The target is a site-specific DNA-methyltransferase (adenine-specific) from Pasteurellaceae.

Target sequence, possibly a single domain: MDFEKKFTALFKSIAPQYRRSEVFYDFITIFALEFYLIIYGAQADESLRQRYQTAGEHYNEDEKQALSRLFNIIVEALEHKTYDFLGSVFMSLDLGDQYKAQYFTPSHIAHLMAAVTLSDCHSLIKKRGFLTLQEPTCGSGVMIIEAYNYLREEDFNPQQQMWAQARDLDFTAALMCYIQMTLLHIPGEVIIGNTLKDEVNYHLYTPAHIMGNWNKKLESADSYTEAEYQVIEPEPVEEPPLDIDWENEPMFY

Starting nanobody, numbered sequentially along the chain: QVQLVESGGGLVQPGGSLRLSCAASGSIIGLSEMGWYRQAPGKQRELVAHIGFLDVTNYADSVKGRFTISRDNAKNTVYLQMNSLKPEDTAVYYCNEKSRRRLARLSGGPEGYDSWGQGTQVTVSS

Structure prediction before any mutation:
């Protein structure tokens, strides 16, 4: 089944009175922050709660039902194959040139980079029990997802043996990453913002982080480990690296 | 480990009301699709009500307008409000959490199957 075509066909029919970029931004915001608000409850950041409410107010009940069906396609796609589905779909939706420049290392390149970067993961996981990743410009999370895939190929459990910190300045990218990390049960943290002290940063821990008590795991490991694991640093793609037709590329996943 | 515990069943006269509860542990129900099913003796288990993402609900035709599914994410509990009960509503009612086994398989849970409660009996006596 071609889940990307199923997604794009349904997406085009939802709320045609709005620009496609606005509907996509609202869609990502609604579902990412729904998960965030469920996890955080009363402790949730009020600005993020307001963003969730504002995005949702644009849609009537029939449109919300359609958005829920659209989200289910993501779940089905990731259940069928683990890859950066949202990043791939986003590229196919033609939402505007500014979005395309910000997000996209192709999945097969990301997988090769993960394989190189994590080539010594057996000794690190054996010694520490898990590895940590930092993605300072995460996009939709392709590098984290392909690290997840690589660890699975190496017979590890990345839901318990990998922790990921993802950061992006762009709300839509960071929230796409949060959705996919949440659905894949990847323990970690998504940070929206930059490292400058004077700017607001939003911190979104995943359900797997909370359920796995990762604050304690990370504190205990720091007391025994002097050297931090070197993580994959995603490089921004300044130019499209290749004219690659991703639908026709073989996928090892 | 996911555990679903139903309560609130009982004996009621036709036209009466009951509210079923399903308390969950080991999972966060707001991140899942949840449902109520029922099974009368000698019958197959059938879907009664479903609540999905954004709290989008769906109902069997036989209960539309009479039953309401809802959830309280803070209490991690799903409800089924049953009004205008009829003798044909007599059944064991089961709470269900839709499996995301492929997405969560590596965490060590059982693969490929939904989580179910033990059931609660609802009897509508004529």
């Amino acid at each position: 089944m071609d889940f990307e075509k199923k997604f794009t066909a349904l997406f085009k029919s939802i709320a045609p009175q709005y620009r496609r970029s606005e509907v996509f931004y609202d869609f990502i915001t609604i579902f990412a922050l729904e998960f965030y608000l469920i996890i955080y409850g009363a402790q949730a950041d009020e600005s993020l709660r307001q963003r969730y409410q504002t995005a949702g107010e644009h849609y009537n009940e029939d449109e919300k039902q359609a958005l829920s069906r659209l989200f289910n396609i993501i779940v089905e796609a990731l259940e069928h194959k683990t890859y950066d589905f949202l990043g791939s779909v986003f590229m196919s939706l033609d939402l505007g040139d500014q979005y395309k420049a910000q997000y996209f290392t192709p999945s097969h390149i990301a997988h090769l980079m993960a394989a190189v970067t994590l080539s010594d993961c057996h000794s690190l996981i054996k010694k520490r029990g898990f590895l940590t990743l930092q993605e300072p410009t995460c996009g939709s999370g392709v590098m984290i997802i392909e690290a997840y895939n690589y660890l699975r190929e190496e017979d590890f459990n990345p839901q318990q043996q990998m922790w990921a910190q993802a950061r992006d300045l762009d709300f839509t990218a960071a929230l796409m990453c949060y959705i996919q990390m949440t659905l894949l049960h990847i323990p970690g943290e998504v940070i929206i913002g930059n490292t400058l002290k004077d700017e607001v940063n939003y911190h979104l821990y995943t359900p797997a982080h909370i359920m796995g008590n990762w604050n304690k795991k990370l504190e205990s490991a720091d007391s025994y480990t002097e050297a931090e694991y070197q993580v994959i640093e995603p490089e921004p793609v300044e130019e499209p690296p290749l004219d690659i037709d991703w639908e026709n590329e073989p996928m090892f996943y | 480990q996911v555990q679903l515990v139903e309560s609130g069943g009982g004996l009621v006269q036709p036209g009466g009301s009951l509210r079923l509860s399903c308390a969950a542990s080991g999972s966060i129900i707001g991140l899942s699709e949840m449902g109520w099913y029922r099974q009368a003796p000698g019958k197959q288990r059938e879907l009664v009500a479903h609540i999905g993402f954004l709290d989008v609900t769906n109902y069997a035709d036989s209960v539309k307008g009479r039953f309401t599914i809802s959830r309280d994410n803070a209490k991690n509990t799903v409800y089924l409000q049953m009004n205008s009960l009829k003798p044909e509503d007599t059944a064991v009612y089961y709470c269900n959490e839709k499996s995301r086994r492929r997405l969560a398989r590596l965490s060590g849970g059982p693969e490929g199957y939904d989580s179910w409660g033990q059931g609660t009996q609802v009897t509508v006596s004529s």

All structures and binding outcomes here are predictions, with no experiment behind them.

The first candidate is Gly30Leu + Leu106Val. The binder's Gly30, in CDR1, grazes target Ile38, while Leu106, in CDR3, lies against target Arg152, Asn157, Pro158 and Gln159. It scores far below the starting design and has no reliable pose. Position 30 may lack room for leucine, or the shorter valine may fit its patch poorly.

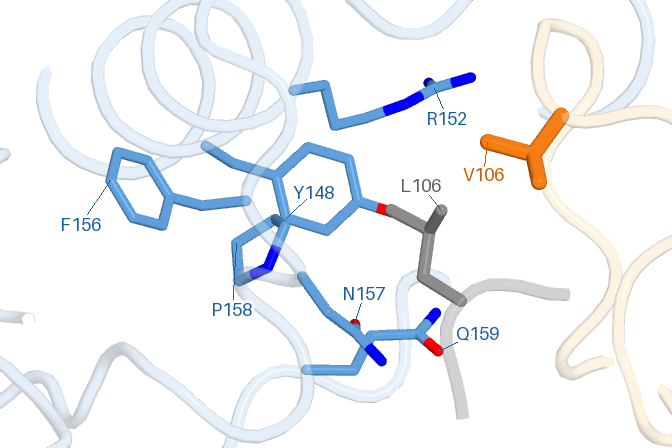
Leu106Val laid onto the earlier pose, with the old side chain gray, the new one orange and target residues, including Arg152 and Pro158, blue. Each close-up shows one of several predicted models, with close polar atoms joined by dashes; the text goes by what most predictions agree on, which may be fewer bonds.

Gly30Asn + Leu54Tyr changes the same glycine along with CDR2's Leu54, which touches target Ile30, Phe31 and Lys64. Predicted binding is much weaker, and the binder cannot be placed with confidence. Both substitutions add polar groups near hydrophobic residues, where burying them could be costly.

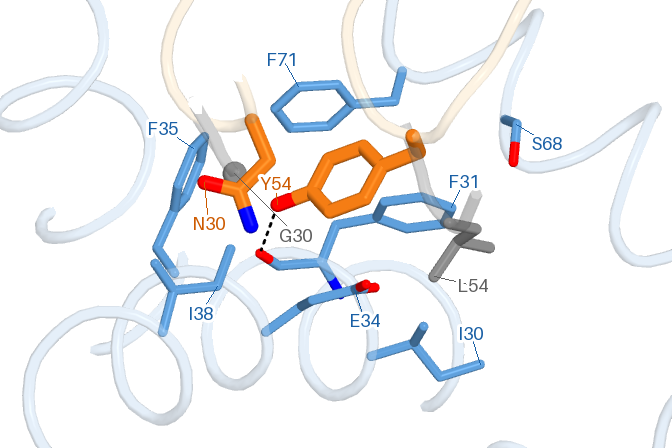
Leu54Tyr and Gly30Asn, with target residues including Ile30, Phe31 and Ile38.

Next comes Gly30Pro + Ser107Ala, replacing the glycine beside target Ile38 and a CDR3 serine that shares a backbone hydrogen bond with target Gln159. The result is a large predicted loss. No trustworthy pose emerges, though proline may forbid a loop shape that glycine allows.

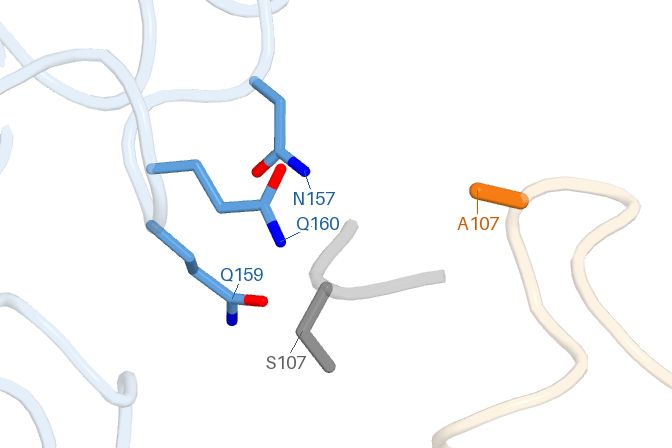
Ser107Ala on the earlier pose, beside target Asn157, Gln159 and Gln160.

Leu54Ile + Val56Pro + Arg102Lys + Leu106Ser spans CDR2 and CDR3. Besides the two leucines already described, it replaces Val56, which touches target Gln65 and Ser68, and Arg102, which touches target Glu79. It ranks far worse, and its contacts are too uncertain to read. Proline could distort CDR2, and serine gives up most of leucine's packing surface.

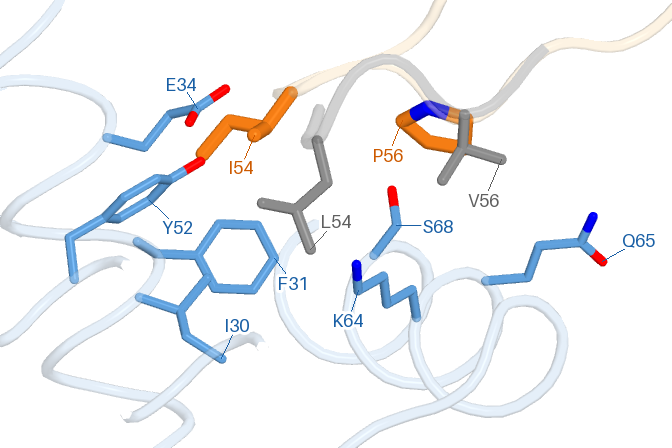
Leu54Ile and Val56Pro on the earlier pose, near target Phe31, Lys64, Gln65 and Ser68.

Gly30Val + Arg101Tyr + Leu106Pro + Ser107Arg revisits the positions facing target Ile38 and the Asn157 to Gln159 loop, adding Arg101, which brushes target Glu79. This set is expected to reduce affinity sharply. With no dependable pose, one can only suspect that valine and proline restrict their loops unfavorably.

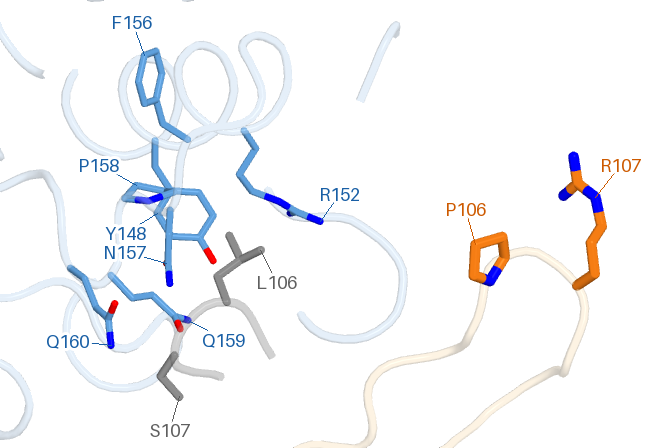
Leu106Pro and Ser107Arg on the earlier pose, near target Arg152, Asn157 and Gln159.

Gly26Tyr + Gly30Tyr + Leu106Asp + Ser107Leu replaces two CDR1 glycines, in light contact with target Met211 and Ile38 respectively, and the CDR3 pair at target Gln159. It scores far below the starting design, which remains the incumbent. The pose is again uncertain. Two new rings might crowd CDR1, and aspartate cannot supply leucine's hydrophobic surface.

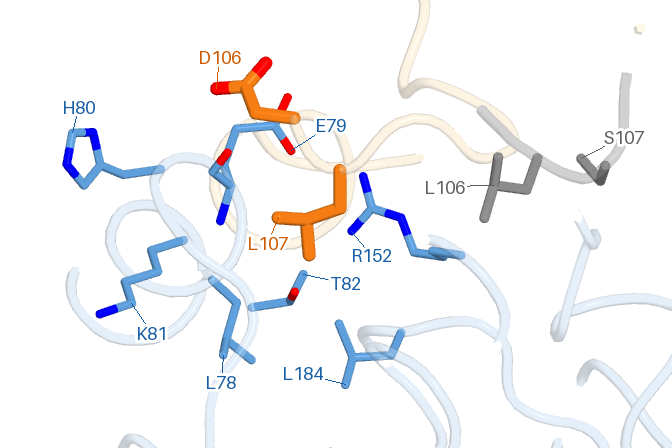
Ser107Leu and Leu106Asp on the earlier pose, with target residues including Glu79, Thr82 and Arg152.

Leu54Trp + Ser107Lys alters the leucine against target Ile30, Phe31 and Lys64 and the serine bonded to target Gln159. Predicted binding is much stronger, and this becomes the incumbent. In a shifted pose, Trp54 keeps leucine's partners and adds target Glu34, Gly56 and Leu67, with a backbone hydrogen bond to Glu34. Lys107 only skims the target. The binder's Thr57 gains a backbone hydrogen bond with target Gln65, and its framework trades contact with target Ile38 for Phe252. The broad indole ring probably fills this site among the helices better than leucine, though the two substitutions are not tested separately.

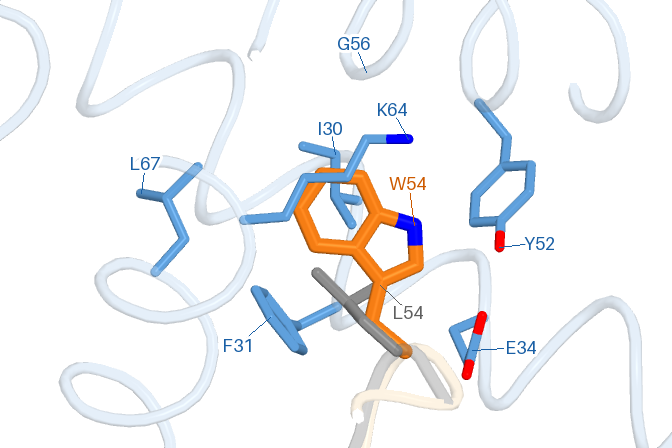
Leu54Trp among target Ile30, Phe31, Glu34, Gly56, Lys64 and Leu67.

Ile28Leu + Trp54Leu + Arg101Gly + Lys107Arg changes both new residues and two others. CDR1's Ile28 touches target Met211 and Trp246, and Arg101 now meets target Gln159 and His185. The candidate ranks far worse than the incumbent. The pose moves, Leu54 fails to reach target Gly56, Lys64 and Leu67, and Leu28 keeps only target Met211. Neither Gly101 nor Arg107 holds a stable contact. This fits an important role for tryptophan, although losing Arg101 could matter too.

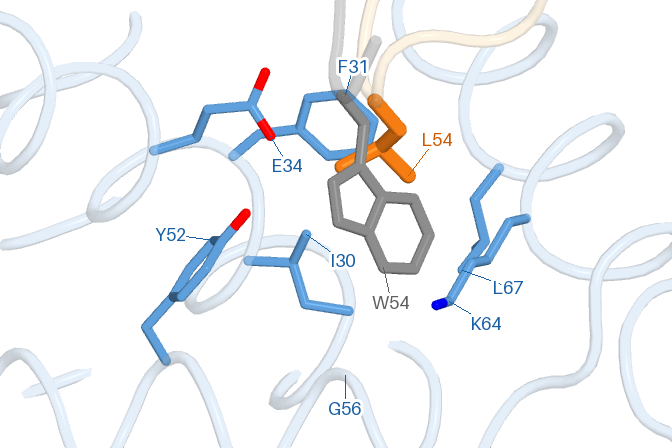
Trp54Leu, with target residues including Ile30, Phe31, Lys64 and Leu67.

In Phe53Ile + Arg101Ile, that same arginine changes together with CDR2's Phe53, which nestles among target Phe31, Phe35, Phe71, Asn72 and Val75 and has a backbone hydrogen bond with target Ser68. A predicted loss follows. Ile53 retains the target's phenylalanines and adds Glu34, but loses Asn72, Val75 and the Ser68 bond. Ile101 keeps target His185 without the Gln159 bond. A flat ring plausibly suits this aromatic cluster better than a smaller, branched side chain.

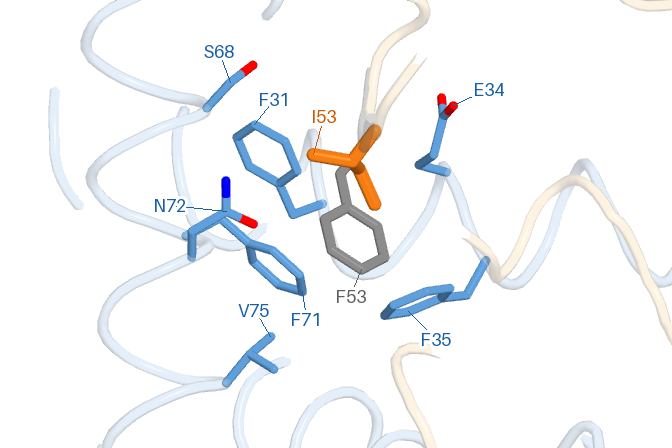
Phe53Ile amid target Phe31, Phe35, Phe71, Asn72 and Val75.

Thr57Ser + Ser99Val + Arg102Ala + Leu103Ala mostly concerns CDR3. In the incumbent, Thr57 bonds to target Gln65, Ser99 and Arg102 have no lasting contacts, and Leu103 leans on target Glu79, Leu183 and Leu184. The combination is expected to enhance affinity, and all four substitutions carry forward. Ser57 preserves its backbone bond, Val99 makes no consistent contact, and Ala102 grazes the target. Ala103 gains a backbone hydrogen bond with target Gln159, while Arg101 adds contact with target Leu183 and a hydrogen bond to target His185. Smaller side chains may let the loop settle closer, but no single substitution can take the credit.

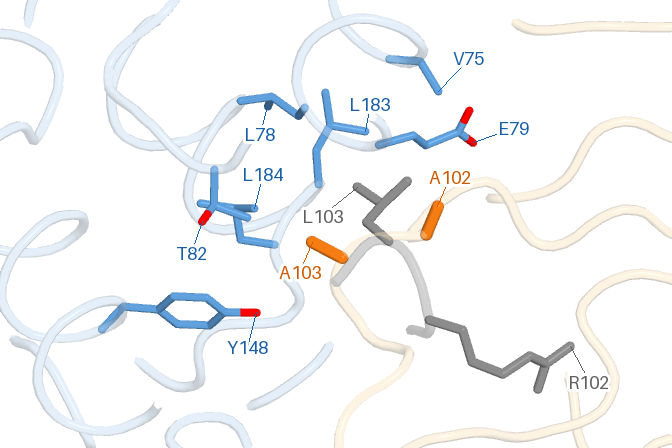
Leu103Ala and Arg102Ala near target Leu78, Glu79, Leu183 and Leu184.

Lys107Ser + Tyr113Glu restores the original serine in place of a lysine that now has a backbone hydrogen bond with target Asn157. It also replaces a CDR3 tyrosine with no regular target partner. This candidate scores above the incumbent and takes its place. Ser107 only brushes target Gln159 and Glu113 finds no stable partner, so their own contacts do not explain the gain. Elsewhere, Phe53 picks up target Asn72 and Val75, and Arg101 gains a backbone hydrogen bond with target Glu79 as Arg100 loses its salt bridge there.

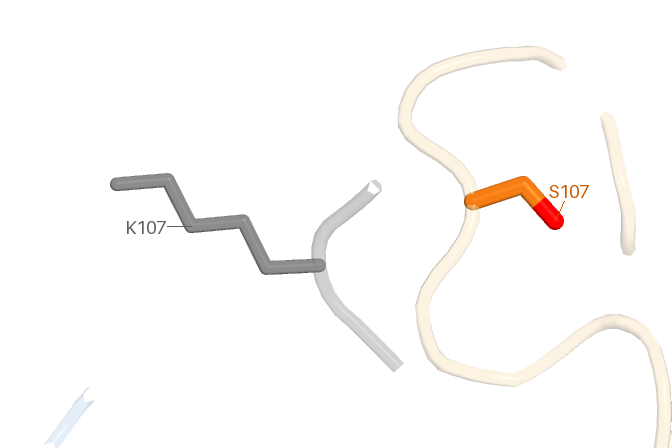
Lys107Ser, with the old binder laid onto the new pose and no target residue near enough to draw.

Ile28Val + Asp55Arg shortens the residue on target Met211 and reverses the charge of a CDR2 aspartate close to the target's similarly negative Glu34. Predicted binding is far weaker. Val28 trades target Met211 for Trp246, and Arg55 hardly reaches target Glu34, which instead forms a salt bridge with the binder's Arg71. Ala103 also loses a backbone-to-backbone hydrogen bond with target Leu183. Any relief from charge repulsion seems outweighed by the disturbed contacts.

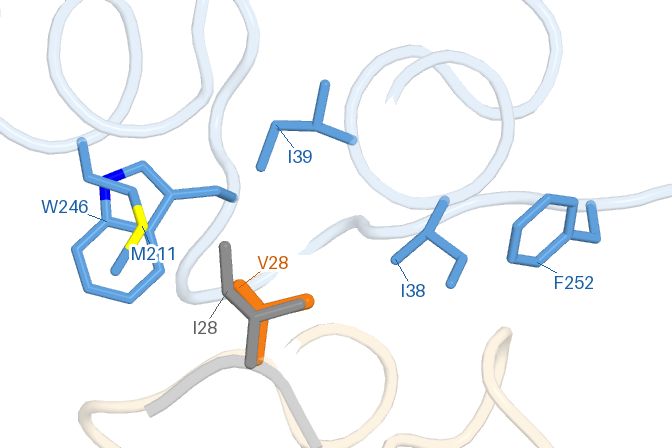
Ile28Val, with target residues including Ile38, Met211 and Trp246.

Ser27Asp + Leu106Asp puts acids at a CDR1 position lacking steady contacts and at the leucine lying across target Arg152 and the Asn157 to Gln159 loop. It ranks worse than the incumbent. The pose shifts, Asp27 skims target Met211, and Asp106 forms a salt bridge with target Arg152 but gives up the loop packing and backbone hydrogen bond. The charge pair probably does not repay the loss of leucine's broader fit.

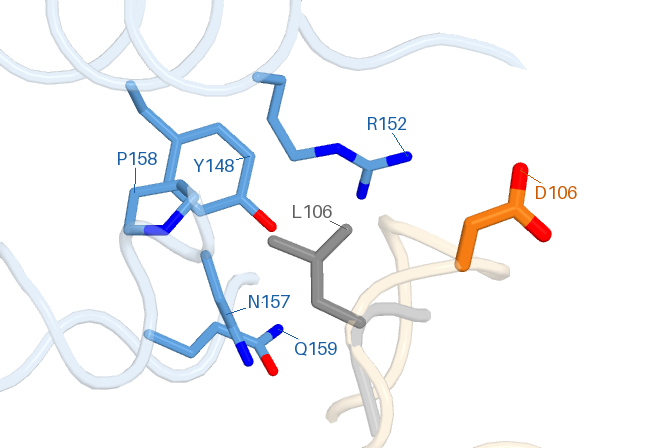
Leu106Asp beside target Tyr148, Arg152, Asn157, Pro158 and Gln159.

Val56Leu + Ala103Phe enlarges two residues. Val56 touches target Gln65 and Ser68, while Ala103 contacts target His185 and has backbone hydrogen bonds with target Gln159 and Leu183. The predicted loss is large. In an altered pose, Leu56 meets target Lys64 and Gln65, and Phe103 rests on target Phe35 and Leu183 without alanine's hydrogen bonds. CDR1 also loses contacts with target Pro207 and Met211. The extra bulk may push the binder out of register.

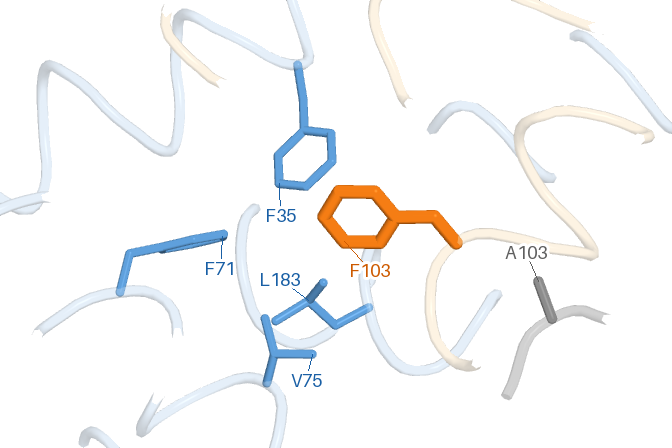
Ala103Phe, with the old binder laid onto the new pose, near target Phe35, Phe71, Val75 and Leu183.

The best design overall carries Leu54Trp + Thr57Ser + Ser99Val + Arg102Ala + Leu103Ala + Tyr113Glu, with position 107 back to serine. It ranks far better than the start, and its interface is confidently predicted.

Final sequence: QVQLVESGGGLVQPGGSLRLSCAASGSIIGLSEMGWYRQAPGKQRELVAHIGFWDVSNYADSVKGRFTISRDNAKNTVYLQMNSLKPEDTAVYYCNEKVRRAAARLSGGPEGEDSWGQGTQVTVSS

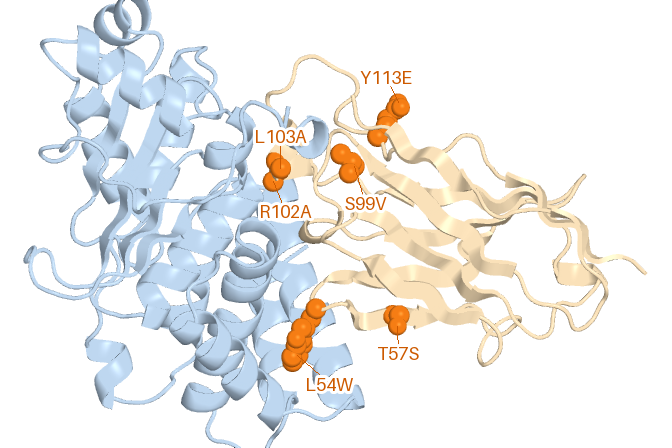
The whole final complex, with the target pale blue, the binder pale orange and side chains that differ from the start as orange spheres.

Against this target, the predictions favor two aromatic anchors in CDR2: Phe53 in the cluster of target Phe31, Phe35 and Phe71, and Trp54 spanning target Ile30, Gly56, Lys64 and Leu67. Beside them, compact Val56 and a backbone hydrogen bond at position 57 engage target Gln65. In CDR1, aliphatic Ile28 and Leu31 cover target Met211, Phe35 and Pro207. In CDR3, the favored arrangement has small residues at 102 and 103 with backbone hydrogen bonds to the target, Arg101 and Arg105 at target Glu79, and Leu106 on the loop around target Pro158.

The predictions argue against replacing Gly30, introducing proline into these loops, shrinking the aromatic anchors, adding bulk at 56 and 103, or trading packing for a salt bridge. Because every candidate combines substitutions, these preferences for individual positions remain inferences.